The target was the putative nuclease ybcO from Enterobacteria phage 82: MADLRKAARGRECQVRIPGVCNGNPETSVLAHIRLTGLCGTGTKPPDLIATIACSACHDEIDRRTHFVDAGYAKECALEGMARTQVIWLKEGVIKA

The starting binder was an antibody Fv: VH: QITLKESGPTLVKPTQTLTLTCTVSGFELTDYNIHWIRQPPGKALEWLGVINSEGITSYNAAFMSRLTITKDNSKNQVVLTMNNMDPVDTATYYCARLDEERQVLDYWGQGTLVTVSS VL: DIQMTQSPSSLSASVGDRVTITCKASQDIRHRLAWYQQKPGKAPKLLIYDATTRFTGVPDRFSGSGYGTDFTFTISSLQPEDIATYFCQQSFLVPFTFGQGTKLEIK

A model of the two together, with the target as the first chain:
Amino acid sequence: MADLRKAARGRECQVRIPGVCNGNPETSVLAHIRLTGLCGTGTKPPDLIATIACSACHDEIDRRTHFVDAGYAKECALEGMARTQVIWLKEGVIKA
Amino acid sequence: QITLKESGPTLVKPTQTLTLTCTVSGFELTDYNIHWIRQPPGKALEWLGVINSEGITSYNAAFMSRLTITKDNSKNQVVLTMNNMDPVDTATYYCARLDEERQVLDYWGQGTLVTVSS
Amino acid sequence: DIQMTQSPSSLSASVGDRVTITCKASQDIRHRLAWYQQKPGKAPKLLIYDATTRFTGVPDRFSGSGYGTDFTFTISSLQPEDIATYFCQQSFLVPFTFGQGTKLEIK
């Protein structure tokens, strides 16, 4: 199992919220997605439950900004996670 | 009582920089987002940008190369700076408060007409 | 950017008439539509948000409906003080965008 946080650095944002995404891979990190029932109080979601996200999309999906519809931002985050996992599988970072 | 008021020059020459100040009362800038919107004479409203409660900004791509929004929470002021003004930028400029829970611009300033001409 | 197309551009009606204005979004904006009233020389005043919800203090004669791309604003019985321009605005994505407005006049 590779270090997914390190693997996410320098990559294109997979969240891609229109009007929010800055398109700068130098700002990208592994952004964890908080879904009800996936982690206990005071614990982080697993690194698999995460997306490659630029700083602007990261702020939006973490609700530090509310520039777009909240439901839409969540959909973009989940799509970003799916794209991120496909990248990990194709590159052998994770195995199914 | 919630109020917003725009202030600044009403006449600007082409190429000059416009600076407008939105002074707010009845709420804290640390709790609300402030948007800038303009309305050219006889035309639809145009969204310019936003500064959120934490100071994070988002700008309309059509203006982002010459637009800056800043704020001073202690002075209850939000400042719009727009460089390289042109006669097509003649408009009434508004600041408005966004209610994040409702996602709506609930209170607007009275607006200030800025004319750009030689 | 999401384009908001409003219809009609102007309307003339009598006191007591039912007035209907429509707004069409160029893509699905869910419920994120607001309606504003703007009188000459004045700032816009919020009437309806989330497509159907009246803002505080707005009279019952003002209503909205729609979801997705097609939205309707209705004044059930026009009053003399309702002379204004009305416009829609989407808040689904930035940049926020506005309809071009409907100028309402009393016959």

Numbering runs sequentially along each chain and follows no antibody scheme. Every judgement of binding here came from a prediction, and the structures too were computed rather than measured.

The site centred on a target loop, R63 to D69, and the helix that follows it. Heavy-chain V50, N52, I56 and S58 gathered with light-chain V94 around target F67, while heavy-chain E100 met target H66. Light-chain F92 and L93 lay against target Y72, and light-chain R30 and R32 formed salt bridges with target E75 and D69, respectively.

## Variant 1

Heavy-chain L29D and Y32E together ranked better than the start and were carried forward. Neither CDR-H1 position held a lasting contact with the target before or after, so the effect was presumably indirect. Among several shifts elsewhere, light-chain V94 gained a backbone hydrogen bond with target F67, light-chain L93 moved from target Y72 to P18, and heavy-chain E100 lost its hydrogen bond to target H66.

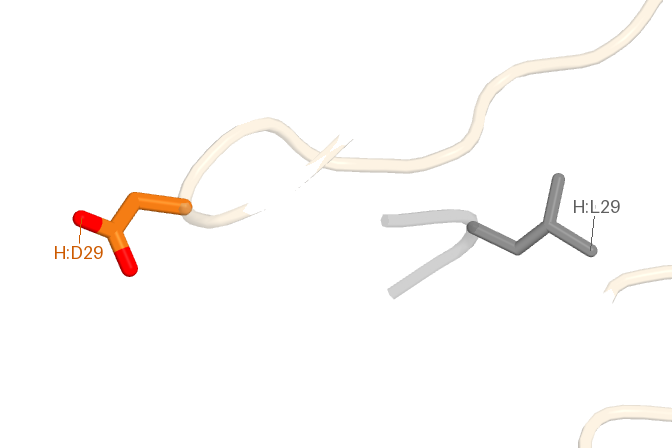
Heavy-chain L29D is overlaid with the old side chain gray and the new one orange; target residues, blue in close-ups, are too distant to appear. Only one of the repeated predictions is pictured each time, with dashes for its possible hydrogen bonds; the text goes by what most predictions agree on, which may be fewer bonds.

## Variant 2

Heavy-chain E54Y and Q103E left the ranking about the same and were not kept. The tyrosine rested on target R64, which the glutamate had only grazed. Heavy-chain Q103 had hydrogen-bonded to the backbone of target H66, whereas E103 formed a salt bridge with target R63 and hydrogen bonds to target H66 and the A70 backbone. It also lay near target D69, where repulsion between like charges may have offset those contacts.

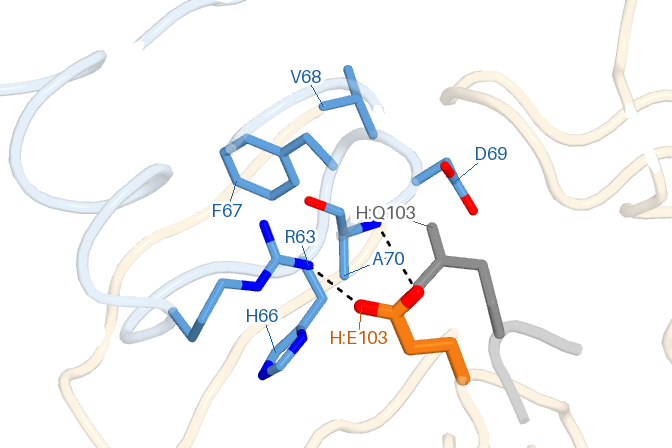
Heavy-chain Q103E is shown with target R63, H66, D69 and A70.

## Variant 3

Heavy-chain E100I brought a large predicted loss. The CDR-H3 glutamate had lain against target H66, and with isoleucine the antibody could not be placed reliably. That left no new contacts to explain the loss, and variant 1 remained the best design so far.

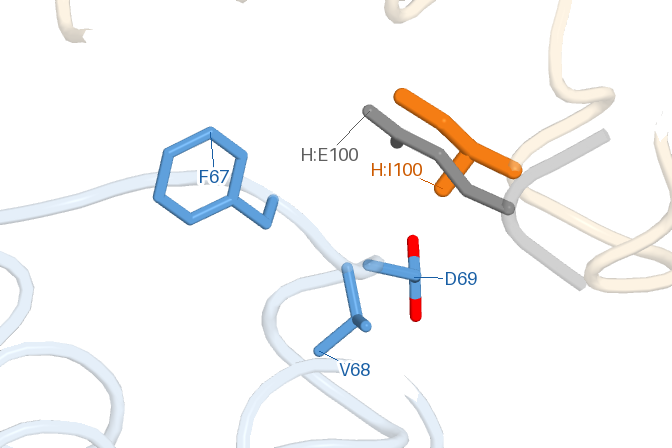
Heavy-chain E100I is overlaid near target F67, V68 and D69.

## Variant 4

Pairing heavy-chain I56T with light-chain F92V ranked far worse. The isoleucine had covered target T65 and F67, and the phenylalanine had lain against target D69 and Y72. No dependable binding arrangement emerged. Both mutations removed nonpolar surface, a plausible cause, but their effects could not be separated.

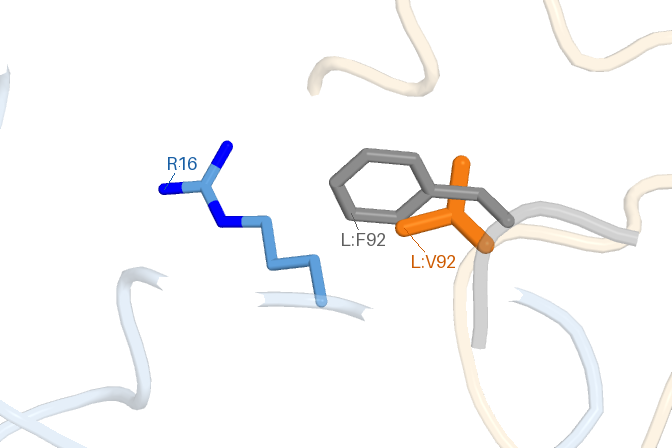
Light-chain F92V is overlaid near target R16.

## Variant 5

Light-chain R30Y and F92W produced a large predicted loss, with no trustworthy model of the complex. Tyrosine could not reproduce the arginine's salt bridge to target E75, and tryptophan may have been too bulky for the phenylalanine's place beside target D69 and Y72. Either or both could have been responsible.

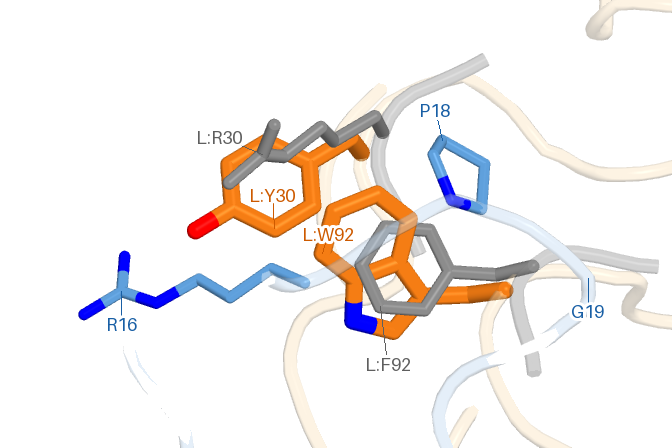
Light-chain F92W and R30Y are overlaid near target R16, P18 and G19.

## Variant 6

Heavy-chain Q103E alone ranked level with the best design so far and was not retained. As in variant 2, a bond to the target H66 backbone gave way to contacts with target R63, H66 and A70, with the acidic target D69 close by. A new salt bridge was therefore not enough for a predicted gain.

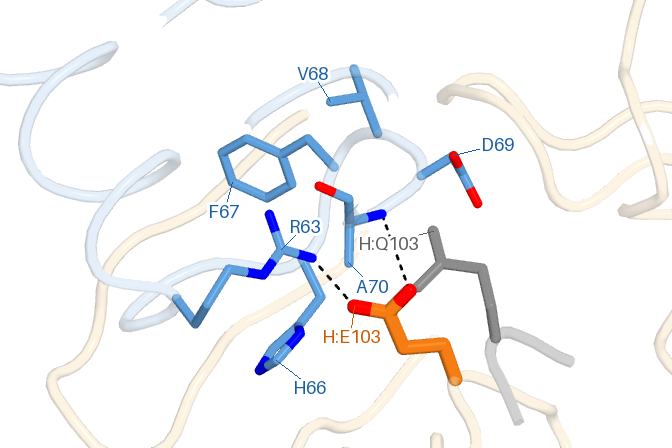
Heavy-chain Q103E is shown beside target R63 and H66 through A70.

## Variant 7

Heavy-chain N52S, E54Y, S58N and E100I made no appreciable difference, so variant 1 stayed in place. The shorter heavy-chain S52 lost the asparagine's hydrogen bond to the target R64 backbone. In possible compensation, heavy-chain Y54 leaned on target R64, and heavy-chain N58 bonded to the target G19 backbone while staying against target F67. Heavy-chain I100 packed against target H66, so the mutation that was costly alone in variant 3 was tolerated in this company.

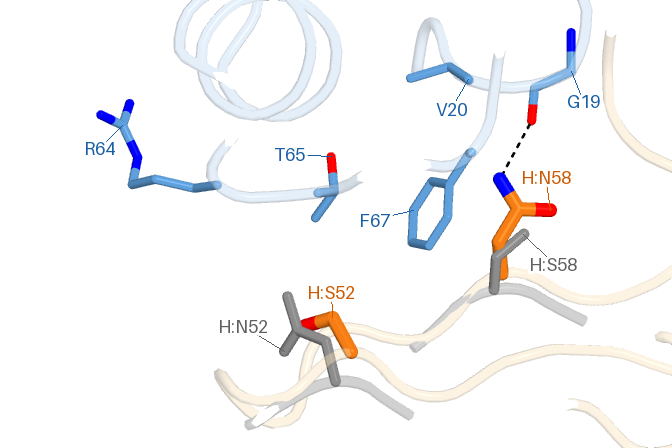
Heavy-chain S58N and N52S are shown with target G19, R64, T65 and F67.

## Variant 8

Heavy-chain E54Y, S58N, E100I and Q103E gave a predicted gain and became the best design so far. The first three made the same contacts as in variant 7, and heavy-chain E103 exchanged the glutamine's bond to the target H66 backbone for a salt bridge with target R63. This design differed from variant 7 only in keeping heavy-chain N52 and adding Q103E. Since Q103E alone had been neutral, the gain appeared to depend on the combination.

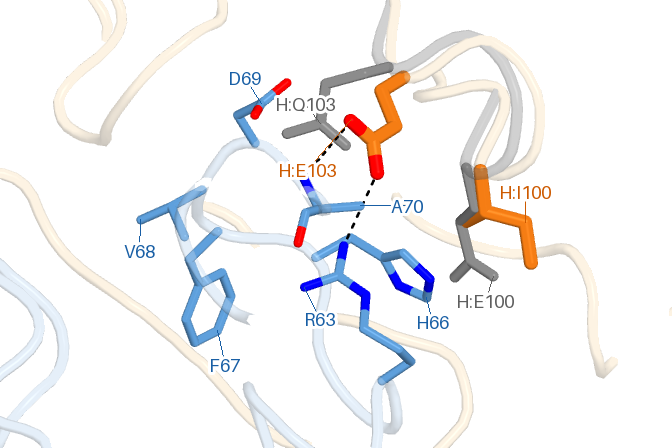
Heavy-chain Q103E and E100I are shown with target R63, H66 and D69.

## Variant 9

With heavy-chain I56H and T57Y, the ranking hardly moved, and neither mutation was kept. Histidine preserved the isoleucine's contact with target T65 but traded packing against target F67 for a hydrogen bond to target D59, perhaps an even exchange. Heavy-chain position 57 only brushed target F67 with either side chain.

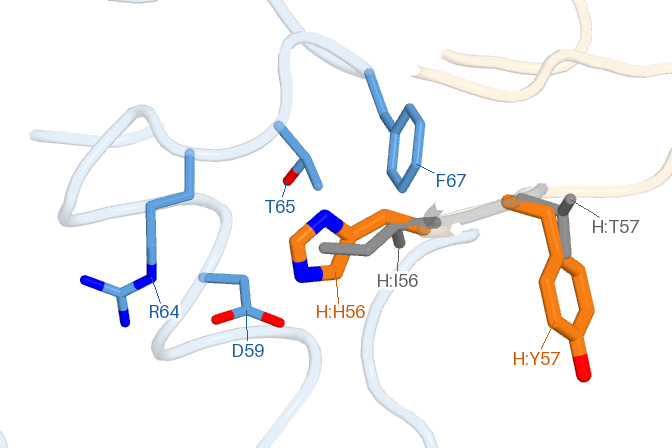
Heavy-chain I56H and T57Y are shown with target D59, T65 and F67.

## Variant 10

Heavy-chain D29L, T30E, L98F and E103R ranked far worse than variant 8 and yielded no reliable complex. Of the replaced residues, only heavy-chain E103 had made a substantial contact, its salt bridge to target R63. An arginine there might repel that partner, although the other mutations could also have contributed.

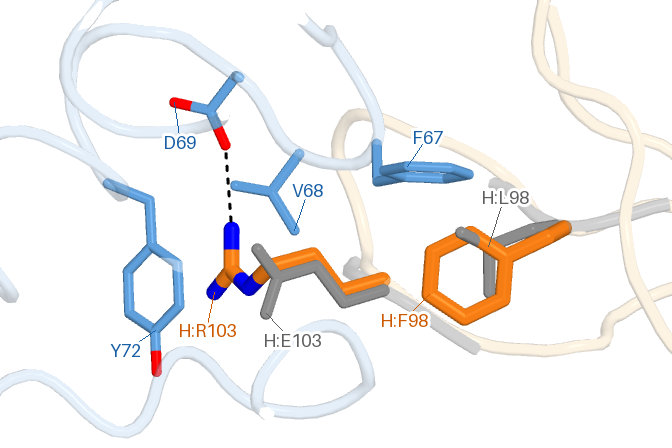
Heavy-chain E103R and L98F are overlaid near target F67, V68, D69 and Y72.

## Variant 11

A large predicted loss followed heavy-chain D29L, Y54E, D99N and E103R, and the antibody's placement was uncertain. The set removed the ring resting on target R64 and reversed the charge facing target R63, while the two replaced aspartates had made no persistent contact. Variants 10 and 11 shared both D29L and E103R, so neither mutation could be singled out.

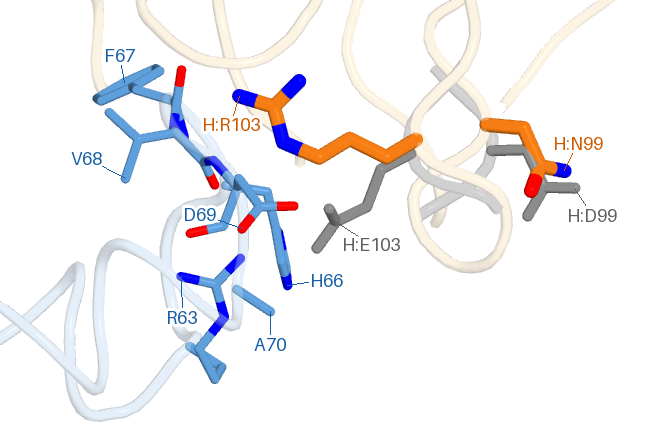
Heavy-chain E103R and D99N are shown with target R63, H66 and D69.

## Variant 12

Heavy-chain N52Q and I56S ranked far worse. The longer glutamine moved its hydrogen bond from the backbone of target R64 to that of H66 and lay along target T65 to F67. Serine only skimmed the surface that isoleucine had covered, and light-chain V94 lost its backbone bond to target F67. The glutamine's new contacts apparently could not make up for these losses.

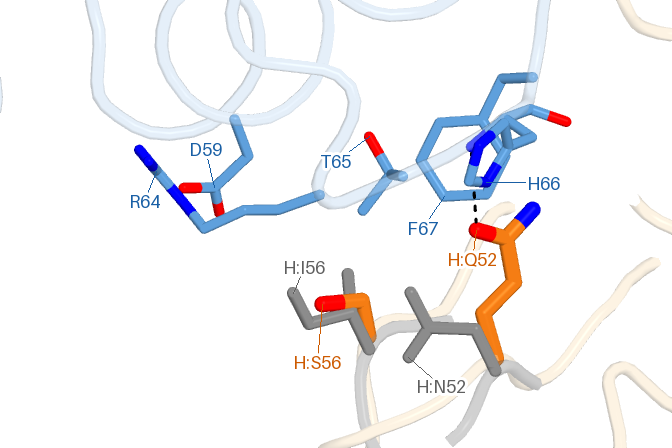
Heavy-chain N52Q and I56S are shown with target D59 and R64 through F67.

## Variant 13

Combining heavy-chain T57Y with light-chain R30F caused a large predicted loss. The arginine's salt bridge to target E75 disappeared, and phenylalanine found no stable contact in its place. Heavy-chain Y57 stayed marginal, as in variant 9, while heavy-chain N58 lost its bond to target G19. The missing charge pair was a likely explanation, though R30F was not tested alone.

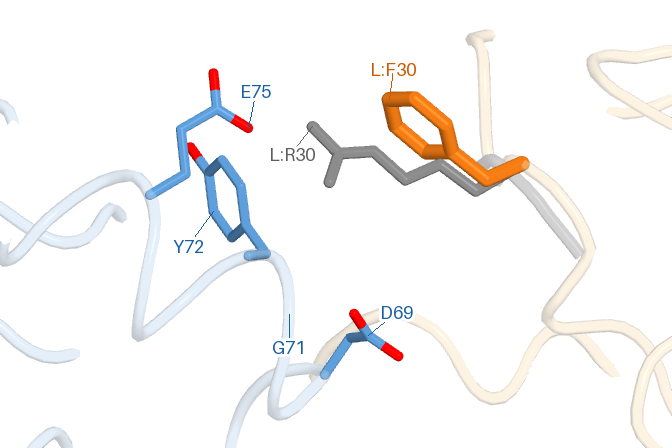
Light-chain R30F is shown with target D69, G71, Y72 and E75.

## Variant 14

Heavy-chain L98F ranked slightly better and was carried forward into the best design so far. Both leucine and phenylalanine made only glancing contact with target H66, and heavy-chain E103 lost its salt bridge to target R63. The contacts did not explain this small gain.

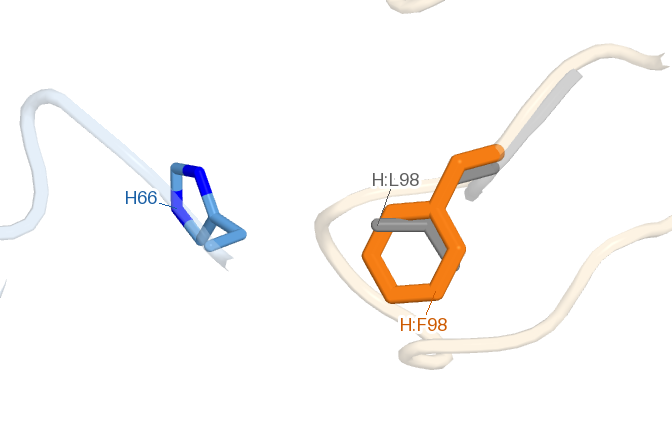
Heavy-chain L98F is shown beside target H66.

## Variant 15

Light-chain F92Y was essentially neutral and was not adopted. Tyrosine kept the backbone hydrogen bond to target D69 and the packing against target D69 and Y72, suggesting that the shared ring mattered more than the added hydroxyl. Heavy-chain E103 regained its salt bridge with target R63 but lost its bond to the target A70 backbone.

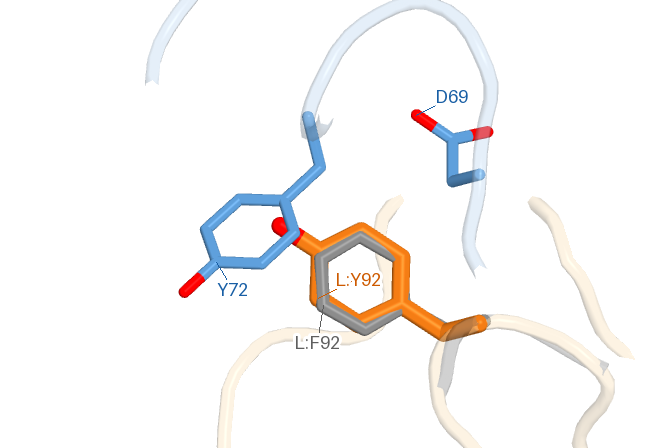
Light-chain F92Y is shown with target D69 and Y72.

## Variant 16

Heavy-chain I56E, F98S and E103K, together with light-chain R30N, ranked far worse. The antibody sat differently, with heavy-chain E56 hydrogen-bonded to target H66, heavy-chain K103 bonded to the target F67 backbone, and heavy-chain S98 disengaged. Light-chain N30 kept neither the arginine's salt bridges to target D69 and E75 nor its contact with target Y72. The new hydrogen bonds seemed a poor substitute, but no single mutation could be blamed.

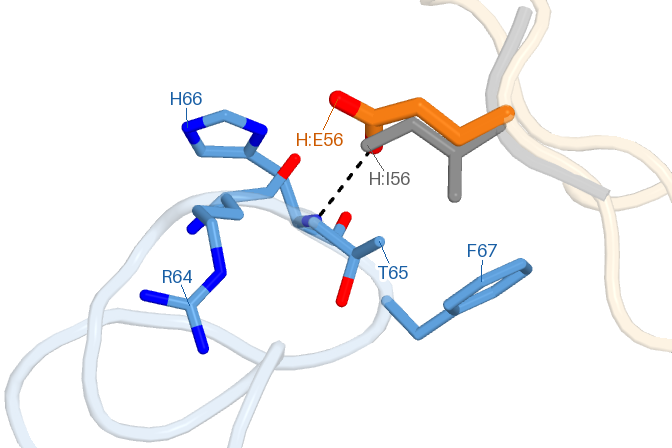
Heavy-chain I56E is overlaid near target R64 through F67.

## Variant 17

Heavy-chain E32Y, Y54E and N58S with light-chain I29V ranked on a par with variant 14, which was retained. Heavy-chain position 54 let go of target R64, and position 58 lost its bond to target G19 while still touching target F67. The other two positions stayed off the interface. Heavy-chain N33 gained a bond to the target H66 backbone as light-chain V94 lost its bond to target F67. The lost contacts appeared dispensable in this setting.

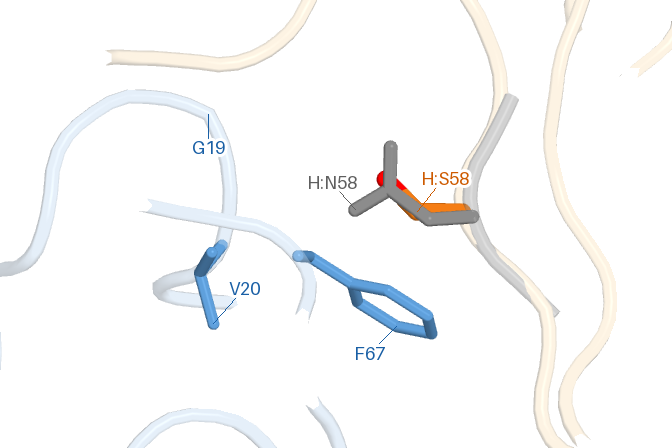
Heavy-chain N58S is shown with target G19, V20 and F67.

## Variant 18

Light-chain F92N alone led to a large predicted loss, and no credible complex was obtained. Asparagine could in principle make the same backbone bond to target D69, but it lacked the ring that had lain against target D69 and Y72. Together with the tolerance of tyrosine, this pointed to a need for aromatic packing.

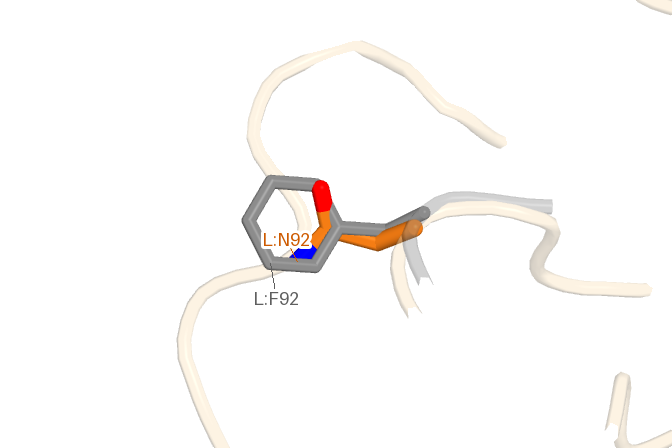
Light-chain F92N is overlaid with no target residue near enough to draw.

## What the predictions favored

The best design overall was variant 14, which ranked far better than the start and had a confidently predicted interface. It carried heavy-chain L29D, Y32E, E54Y, S58N, L98F, E100I and Q103E, with the light chain unchanged.

Its sequence was: VH: QITLKESGPTLVKPTQTLTLTCTVSGFEDTDENIHWIRQPPGKALEWLGVINSYGITNYNAAFMSRLTITKDNSKNQVVLTMNNMDPVDTATYYCARFDIEREVLDYWGQGTLVTVSS VL: DIQMTQSPSSLSASVGDRVTITCKASQDIRHRLAWYQQKPGKAPKLLIYDATTRFTGVPDRFSGSGYGTDFTFTISSLQPEDIATYFCQQSFLVPFTFGQGTKLEIK

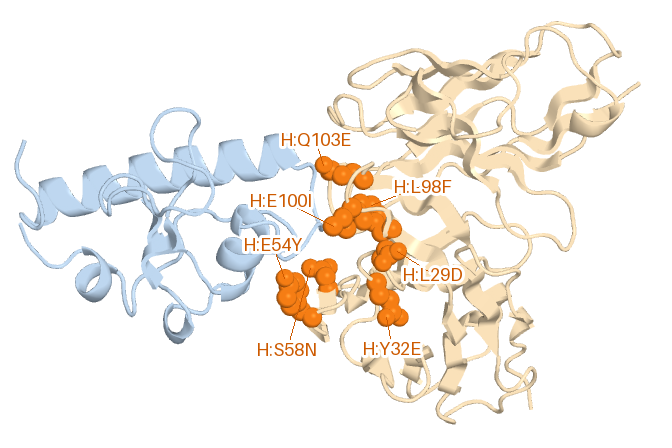
The final complex is shown with the target pale blue, the binder pale orange and the side chains that differ from the start as orange spheres.

On the light chain, the predictions favored phenylalanine or tyrosine at position 92, against target D69 and Y72, and arginine at position 30, facing target D69 and E75. Light-chain R32, L93 and V94 added a salt bridge, packing and backbone bonding, but were never varied.

On the heavy chain, they favored nonpolar cover for target F67 from V50 and I56, although histidine was tolerated at 56, and N52 bonded to the target R64 backbone. Heavy-chain I100 against target H66 and E103 near target R63 helped only as part of a combination, whereas Y54 and N58 appeared replaceable. The acidic pair at heavy-chain 29 and 32 was favored, and F98 slightly so, without clear explanations from their contacts.

The clearest mutations to avoid were light-chain F92N and heavy-chain E100I on its own. Large predicted losses also accompanied every variant that removed light-chain R30, put valine or tryptophan at light-chain 92, placed a small polar or acidic residue at heavy-chain 56, or made heavy-chain 103 positive, though each of these came with other mutations.